Side-chain choices in an antibody Fv directed at an acylphosphatase

The target, an acylphosphatase from Oscillospiraceae: MPAASFLKDVYKIMRYRVKVTGMVQGVGFRYYVSQSAANLGLTGWVKNQWDASVSLEVQGSACKLEQFLKEVQYGNAFAQVDALDCKKIAEQPGESRFEIIR

The starting antibody Fv: VH: EVQLQQSGAELVRPGALVKLSCKASGFTDTDGDMHWVKQRPEQGLEWIGRIGPNKILRIYDPKFQGKASITADTSSNTAYLQLSSLTSEDTAVYYCAREIFRNGVYFILYWGQGTSVTVSS VL: DIQMTQSPASLSVSVGETVTITCRASENVGINLAWYQQKQGKSPQLLVYAASKLADGVPSRFSGSGSGTQYSLKINSLQSEDFGNYYCQHLLTWDIVTFGGGTKLEIK

The site spans strand residues M14, Y16 and V81 to K88, a helical face from A62 to Y74, and a stretch near the N-terminus from F6 to K12. In the starting design, CDR-H2 and the adjoining framework pair with the target's L84 and C86 through backbone hydrogen bonds. CDR-L3 lies between the helix and Y16, and CDR-L1 faces the N-terminal stretch.

Binder residues are marked VH or VL and numbered sequentially along each chain, while unmarked residues belong to the target. Each variant is compared with the baseline, the best design up to that point. All structures and effects described here are a model's predictions, plausible but not checked by experiment.

1. VL D95T leaves predicted binding about the same. The CDR-L3 aspartate forms salt bridges with K12 and K88 and rests against M14, whereas threonine only grazes Y16. Nearby, VL W94 trades its backbone hydrogen bond to Y16 for packing against Y16 and L65. The salt bridges may be worth little, as is common near solvent, or the new packing may offset their loss. The starting design remains the baseline.

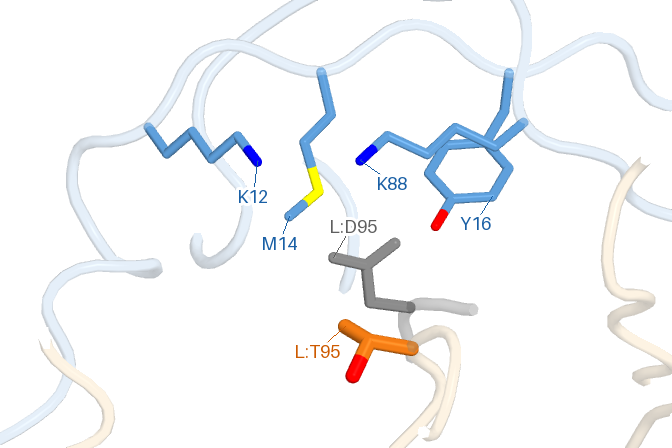
VL D95T near the target's K12, M14, Y16 and K88, with the old side chain in gray, the new one in orange and target residues in blue. Each close-up shows one of several predicted models, with close polar atoms joined by dashes; a bond that most other predictions lack is treated as absent in the text.

2. VH I56D is predicted to bind far worse. In CDR-H2, the isoleucine lies against Q73, D82 and A83 while its backbone hydrogen-bonds to L84. With aspartate, the model finds no reliable placement for the antibody. A likely cause is the loss of nonpolar surface together with a negative charge brought close to D82. The isoleucine stays.

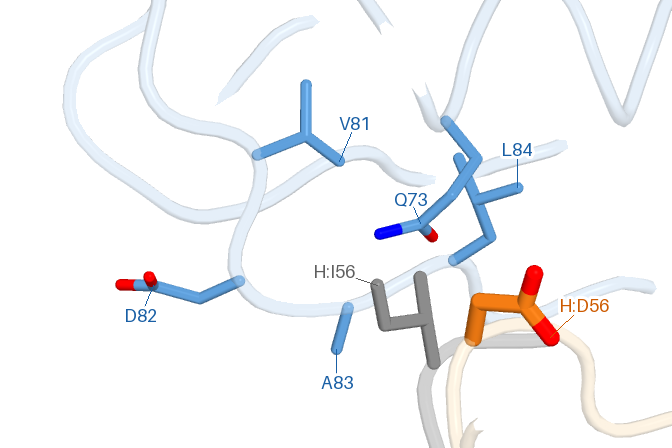
VH I56D with the target's Q73, V81, D82, A83 and L84.

3. The pair VH G104F/Y106A is predicted to bind worse and is dropped. Both positions are in CDR-H3, where VH G104 only brushes S5 and VH Y106 has no consistent target contact. Neither replacement gains one, so the contacts do not explain the decline. Either substitution could disturb the loop's own shape.

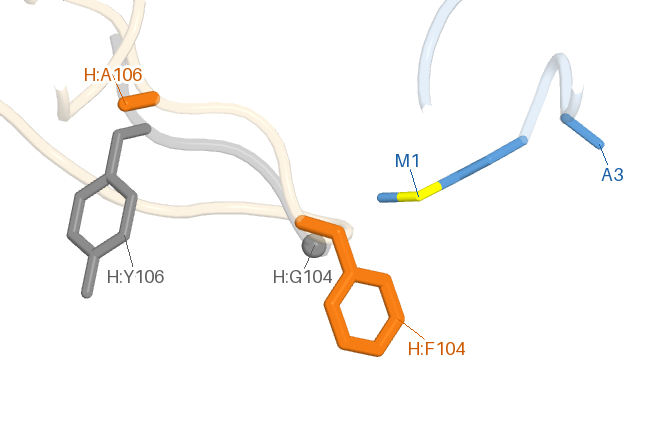
VH G104F/Y106A with the target's M1 and A3.

4. With VL W94M, the design is predicted to bind far better. The CDR-L3 tryptophan packs against E66 and L69 and hydrogen-bonds to E66. Methionine gives up that bond, keeps the backbone bond to Y16, and extends the packing to M14, Y16 and A62. Its slim, flexible side chain probably fits between helix and strand better than a rigid ring. Elsewhere, VH I59 now meets Y16, VH P62 meets K87 and VL T93 meets D9. This variant becomes the baseline.

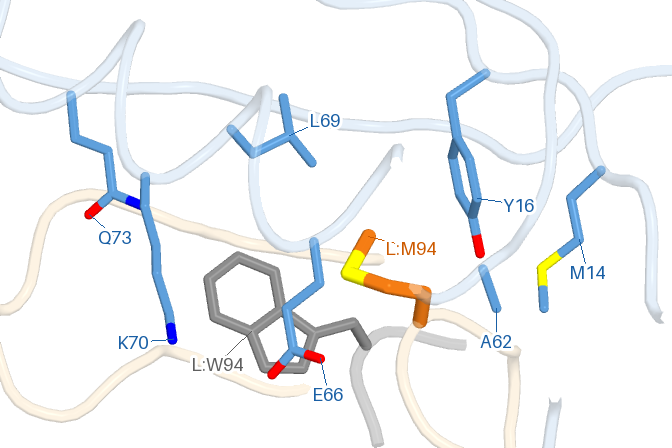
VL W94M among the target's M14, Y16, A62, E66 and L69.

5. VH Y106L is predicted to bind worse. Unlike the tyrosine, leucine reaches the target, at A4. VH I56 also gains packing on L84 and VL N32 a hydrogen bond to D9, but VH Y60 loses its hydrogen bond to D85 and VL T93 its contact with D9. Since both variants that remove this tyrosine decline, it may support the loop or the pairing of VH with VL. It is retained.

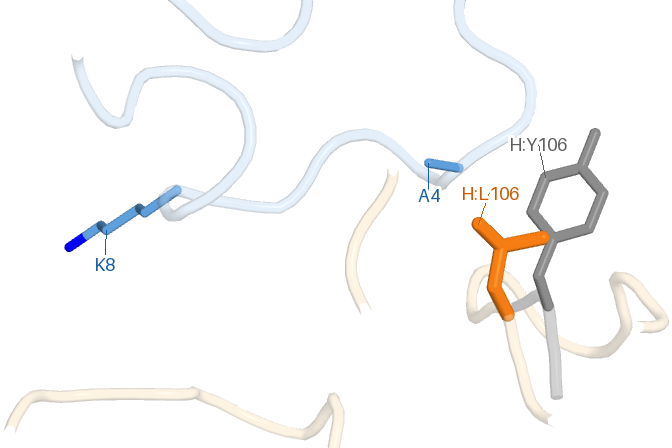
VH Y106L with the target's A4 and K8.

6. Combining VH I56L with VL N32Q gives a design predicted to bind worse. Leucine keeps Q73, D82 and the backbone bond to L84 but loses A83. In CDR-L1, glutamine gives up the asparagine's packing on K8. Contacts from VH R58 to D85 and from VL T93 to D9 and E66 also disappear. Isoleucine's branching may suit the strand better, though either substitution could be responsible. Neither is kept.

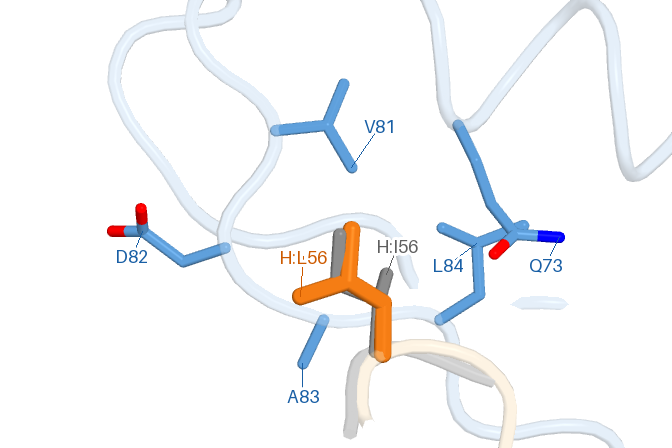
VH I56L with the target's Q73, V81, D82, A83 and L84.

7. VL N32Y makes no appreciable difference to predicted binding. The contact moves from K8 to V10, a reasonable nonpolar partner for an aromatic ring. Meanwhile VL M94 loses M14 and A62, and VL T93 loses D9. Gains and losses may cancel, and the baseline keeps its asparagine.

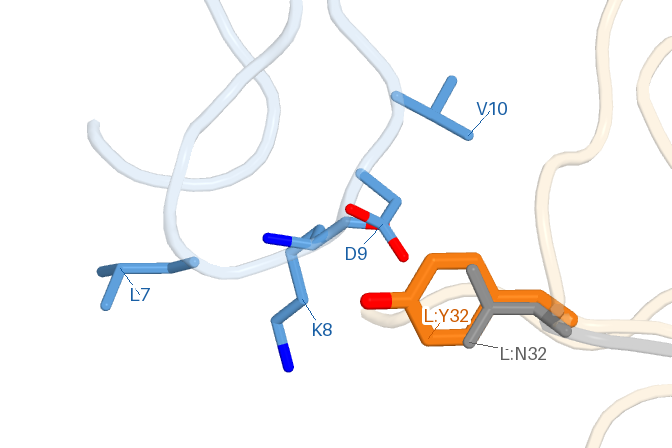
VL N32Y beside the target's L7, K8, D9 and V10.

8. Predicted binding is essentially unchanged by VH D31S. Neither aspartate nor serine at this CDR-H1 position makes a lasting contact with the target, so removing the charge presumably affects little at the interface. The substitution is not adopted.

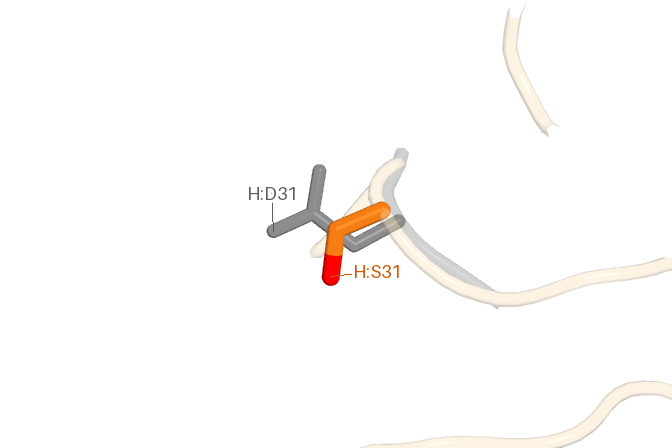
VH D31S, with no target residue near enough to be drawn.

9. VL V29I is predicted to bind about as well as the baseline. The CDR-L1 valine is out of regular contact, and the slightly longer isoleucine just brushes V10, while VL T93 loses D9. So marginal a touch probably buries too little surface to matter. Valine stays.

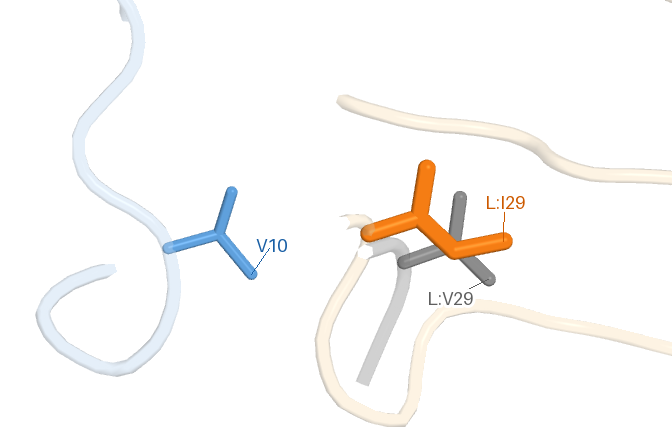
VL V29I with the target's V10.

10. For VL L92A, the prediction is about level with the baseline. The CDR-L3 leucine lies against K8 and D9. Alanine keeps neither contact, and VL T93 also parts from D9. Packing on these charged loop residues appears to contribute little, but shortening the side chain brings no advantage, and the baseline stands.

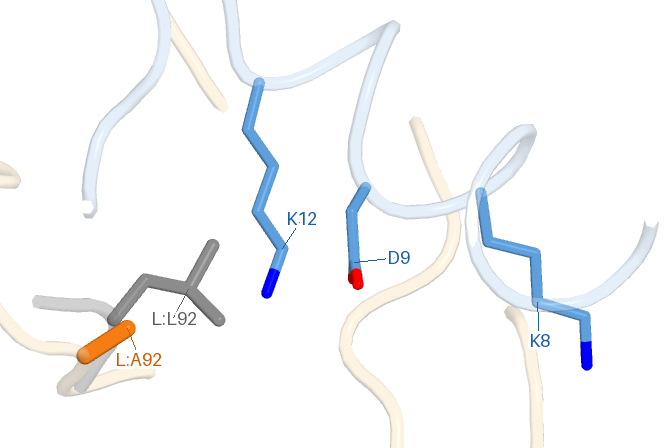
VL L92A near the target's K8, D9 and K12.

11. VH L57K/G104R is predicted to bind far worse. The CDR-H2 leucine packs on L84, whereas lysine makes only glancing contact with L69, Q73, L84 and C86. In CDR-H3, a faint touch on A4 becomes one on F6. VH I56 gains L84 and VL N28 gains K8, but VL T93 loses D9 and its hydrogen bond to E66. A charge in the largely nonpolar patch around L84 is a plausible cost, although replacing the glycine may also matter. Both substitutions are discarded.

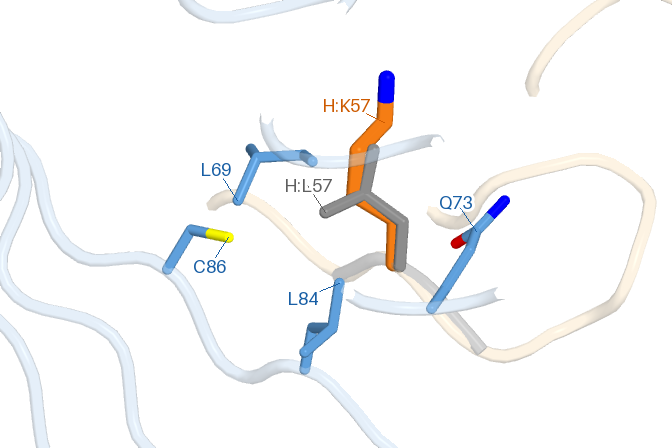
VH L57K with the target's L69, Q73, L84 and C86.

12. Together, VH F101Y and VL N32S have little effect on predicted binding. The CDR-H3 phenylalanine's contact with A4 is lost, and serine exchanges the asparagine's packing on K8 for a slight touch on S5. VL T93 loses its bond to E66, and VL M94 loses M14. None of these contacts seems essential here. The baseline is unchanged.

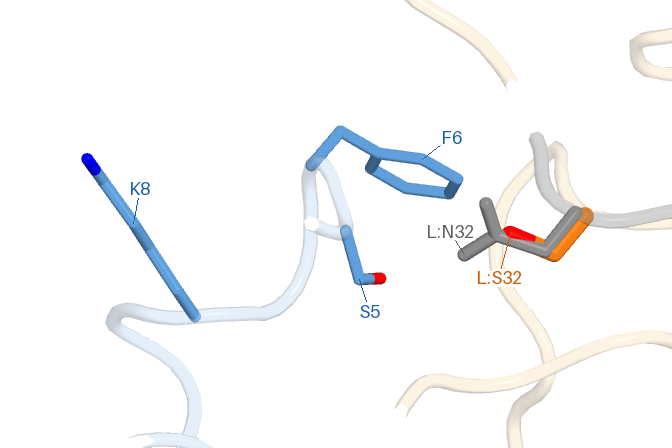
VL N32S near the target's S5, F6 and K8.

13. With VH I59D, the antibody is predicted to bind far worse. This CDR-H2 isoleucine rests on Y16 and C86, and the aspartate variant has no dependable pose. Burying a carboxylate against those residues would mean stripping away its water while losing hydrophobic packing, which probably accounts for the result. Isoleucine is retained.

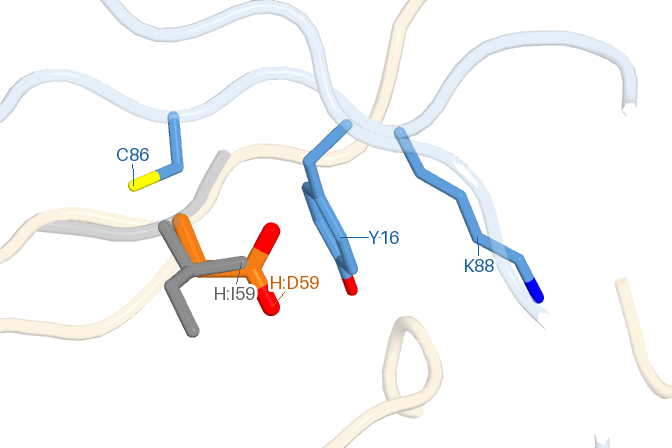
VH I59D laid onto the baseline's pose, with the target's Y16, C86 and K88.

14. VH L57I together with VL N32Y is predicted to bind better. Where leucine packs only on L84, isoleucine also reaches L69 and Q73, linking strand and helix. The tyrosine leaves K8 for L7 and V10. VH I56 gains L84, while VH N54 loses its hydrogen bond to Q73 and VL T93 loses D9. Because VL N32Y alone is neutral in variant 7, the gain probably depends on VH I57, by itself or in concert with the tyrosine. Both enter the new baseline.

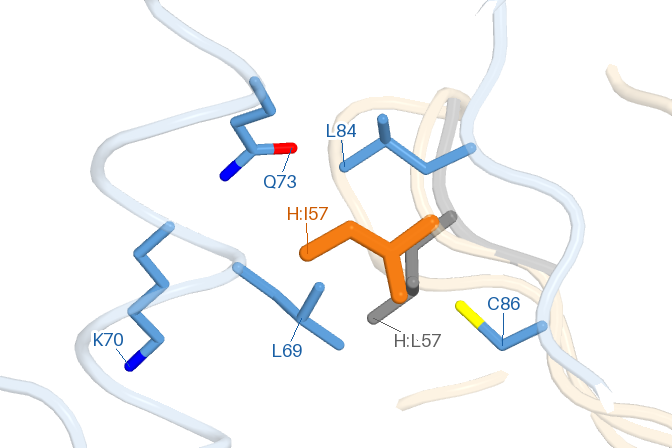
VH L57I among the target's L69, K70, Q73, L84 and C86.

15. The combination of VH N54V and VL Y32E is predicted to bind worse. In CDR-H2, valine packs on Q73, which the asparagine now only skims, and VH I56 gains V81. Glutamate, however, loses the tyrosine's hold on L7 and V10, and VL T93 loses its bond to E66. A charged side chain probably suits those nonpolar partners poorly, but the valine's share is unknown. Neither is carried forward.

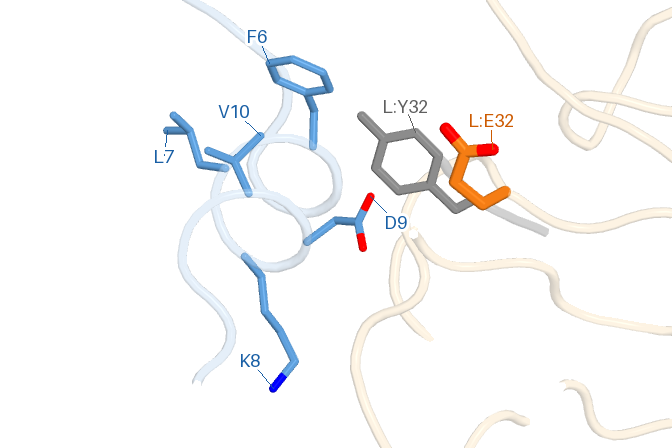
VL Y32E beside the target's F6, L7, K8, D9 and V10.

16. VL M94F is predicted to bind worse. Phenylalanine keeps the backbone bond to Y16 and the packing on E66 and L69, but its contacts shift from Y16, A62 and L65 to K70. The salt bridge between VL E27 and K12 also breaks. Methionine now outperforms both aromatic residues tried, suggesting that this groove favors flexibility over bulk. It stays in the baseline.

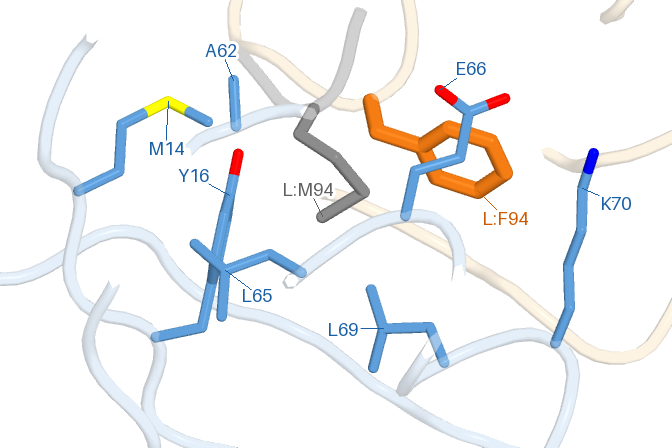
VL M94F with the target's Y16, A62, L65, E66, L69 and K70.

17. Introducing VH I57L/I59F yields a design predicted to bind worse. Leucine keeps L69 and L84 but loses Q73, while phenylalanine adds L69 to the existing contacts with Y16 and C86. VH N54 regains its bond to Q73 and VL L92 meets D9, but VH I56 loses L84 and VH R58 loses A83. The decline could come from undoing part of variant 14, from crowding by the ring, or from both. The two isoleucines remain.

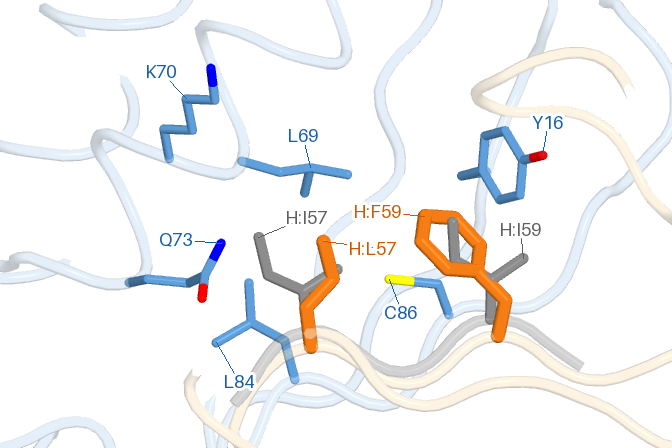
VH I57L/I59F with the target's Y16, L69, Q73, L84 and C86.

18. VL Y32V/I96F is predicted to bind far worse. Valine loses the contacts with L7 and V10. In CDR-L3, phenylalanine packs on K88, where isoleucine only brushes Y16 and K88. The salt bridge from VL D1 to K88 disappears, as do the contacts of VH I59 with Y16 and VL T93 with E66. The ring may displace its neighbors, though its effect cannot be separated from the loss of tyrosine. The baseline holds.

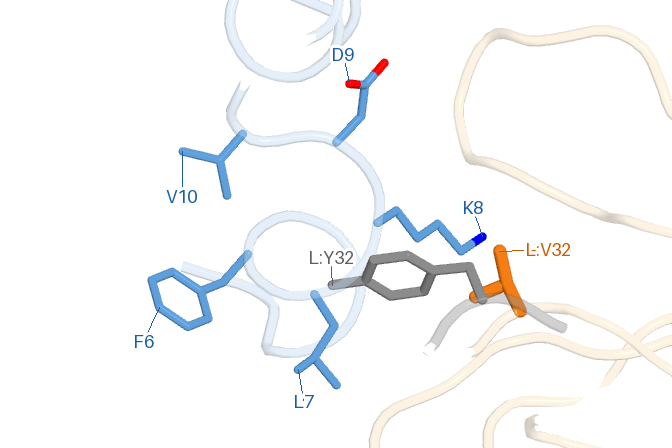
VL Y32V beside the target's F6, L7, K8, D9 and V10.

The best design overall is variant 14, which carries VH L57I and VL N32Y/W94M. It has a confidently modelled interface and is predicted to bind far better than the starting design.

Its sequence: VH: EVQLQQSGAELVRPGALVKLSCKASGFTDTDGDMHWVKQRPEQGLEWIGRIGPNKIIRIYDPKFQGKASITADTSSNTAYLQLSSLTSEDTAVYYCAREIFRNGVYFILYWGQGTSVTVSS VL: DIQMTQSPASLSVSVGETVTITCRASENVGIYLAWYQQKQGKSPQLLVYAASKLADGVPSRFSGSGSGTQYSLKINSLQSEDFGNYYCQHLLTMDIVTFGGGTKLEIK

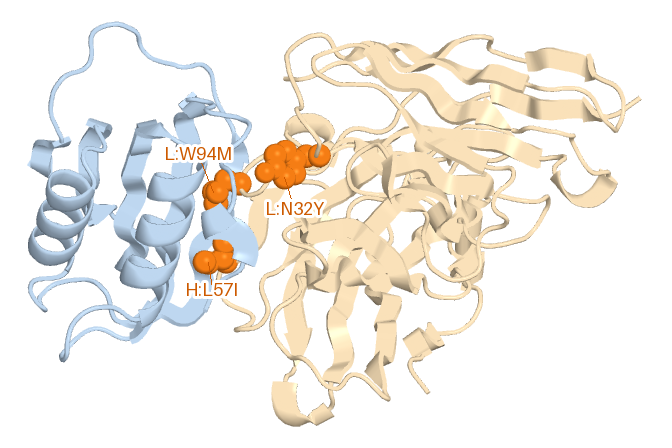
The final complex, with the target in pale blue, the binder in pale orange and the side chains that differ from the start as orange spheres.

The predictions favor a binder that pairs with the target's strand and covers the nonpolar surface beside it. VH I56, R58 and Y60 supply backbone hydrogen bonds to L84 and C86. Around them, isoleucine is the preferred side chain among those tried: VH I56 against Q73 and D82 to L84, VH I57 across L69, Q73 and L84, and VH I59 on Y16 and C86. Charge is best avoided here, most clearly aspartate at VH 56 or 59 and probably lysine at VH 57.

The other main anchor is VL 94, where the model favors a flexible, nonpolar methionine over an aromatic ring for the groove lined by Y16, A62, L65, E66 and L69. Tyrosine at VL 32 covers L7 and V10, although its predicted benefit appears only alongside VH I57. Salt bridges from VL D1, E27 and D95 to K12 and K88 border the interface, but those of VL D95 are dispensable in the starting design.

VH 31, VL 29 and VL 92 tolerate the substitutions tried, with no predicted gain. The predictions also favor keeping VH Y106 despite its lack of steady target contact and, less certainly because they change only in pairs, avoiding larger side chains at VH G104 and VL I96.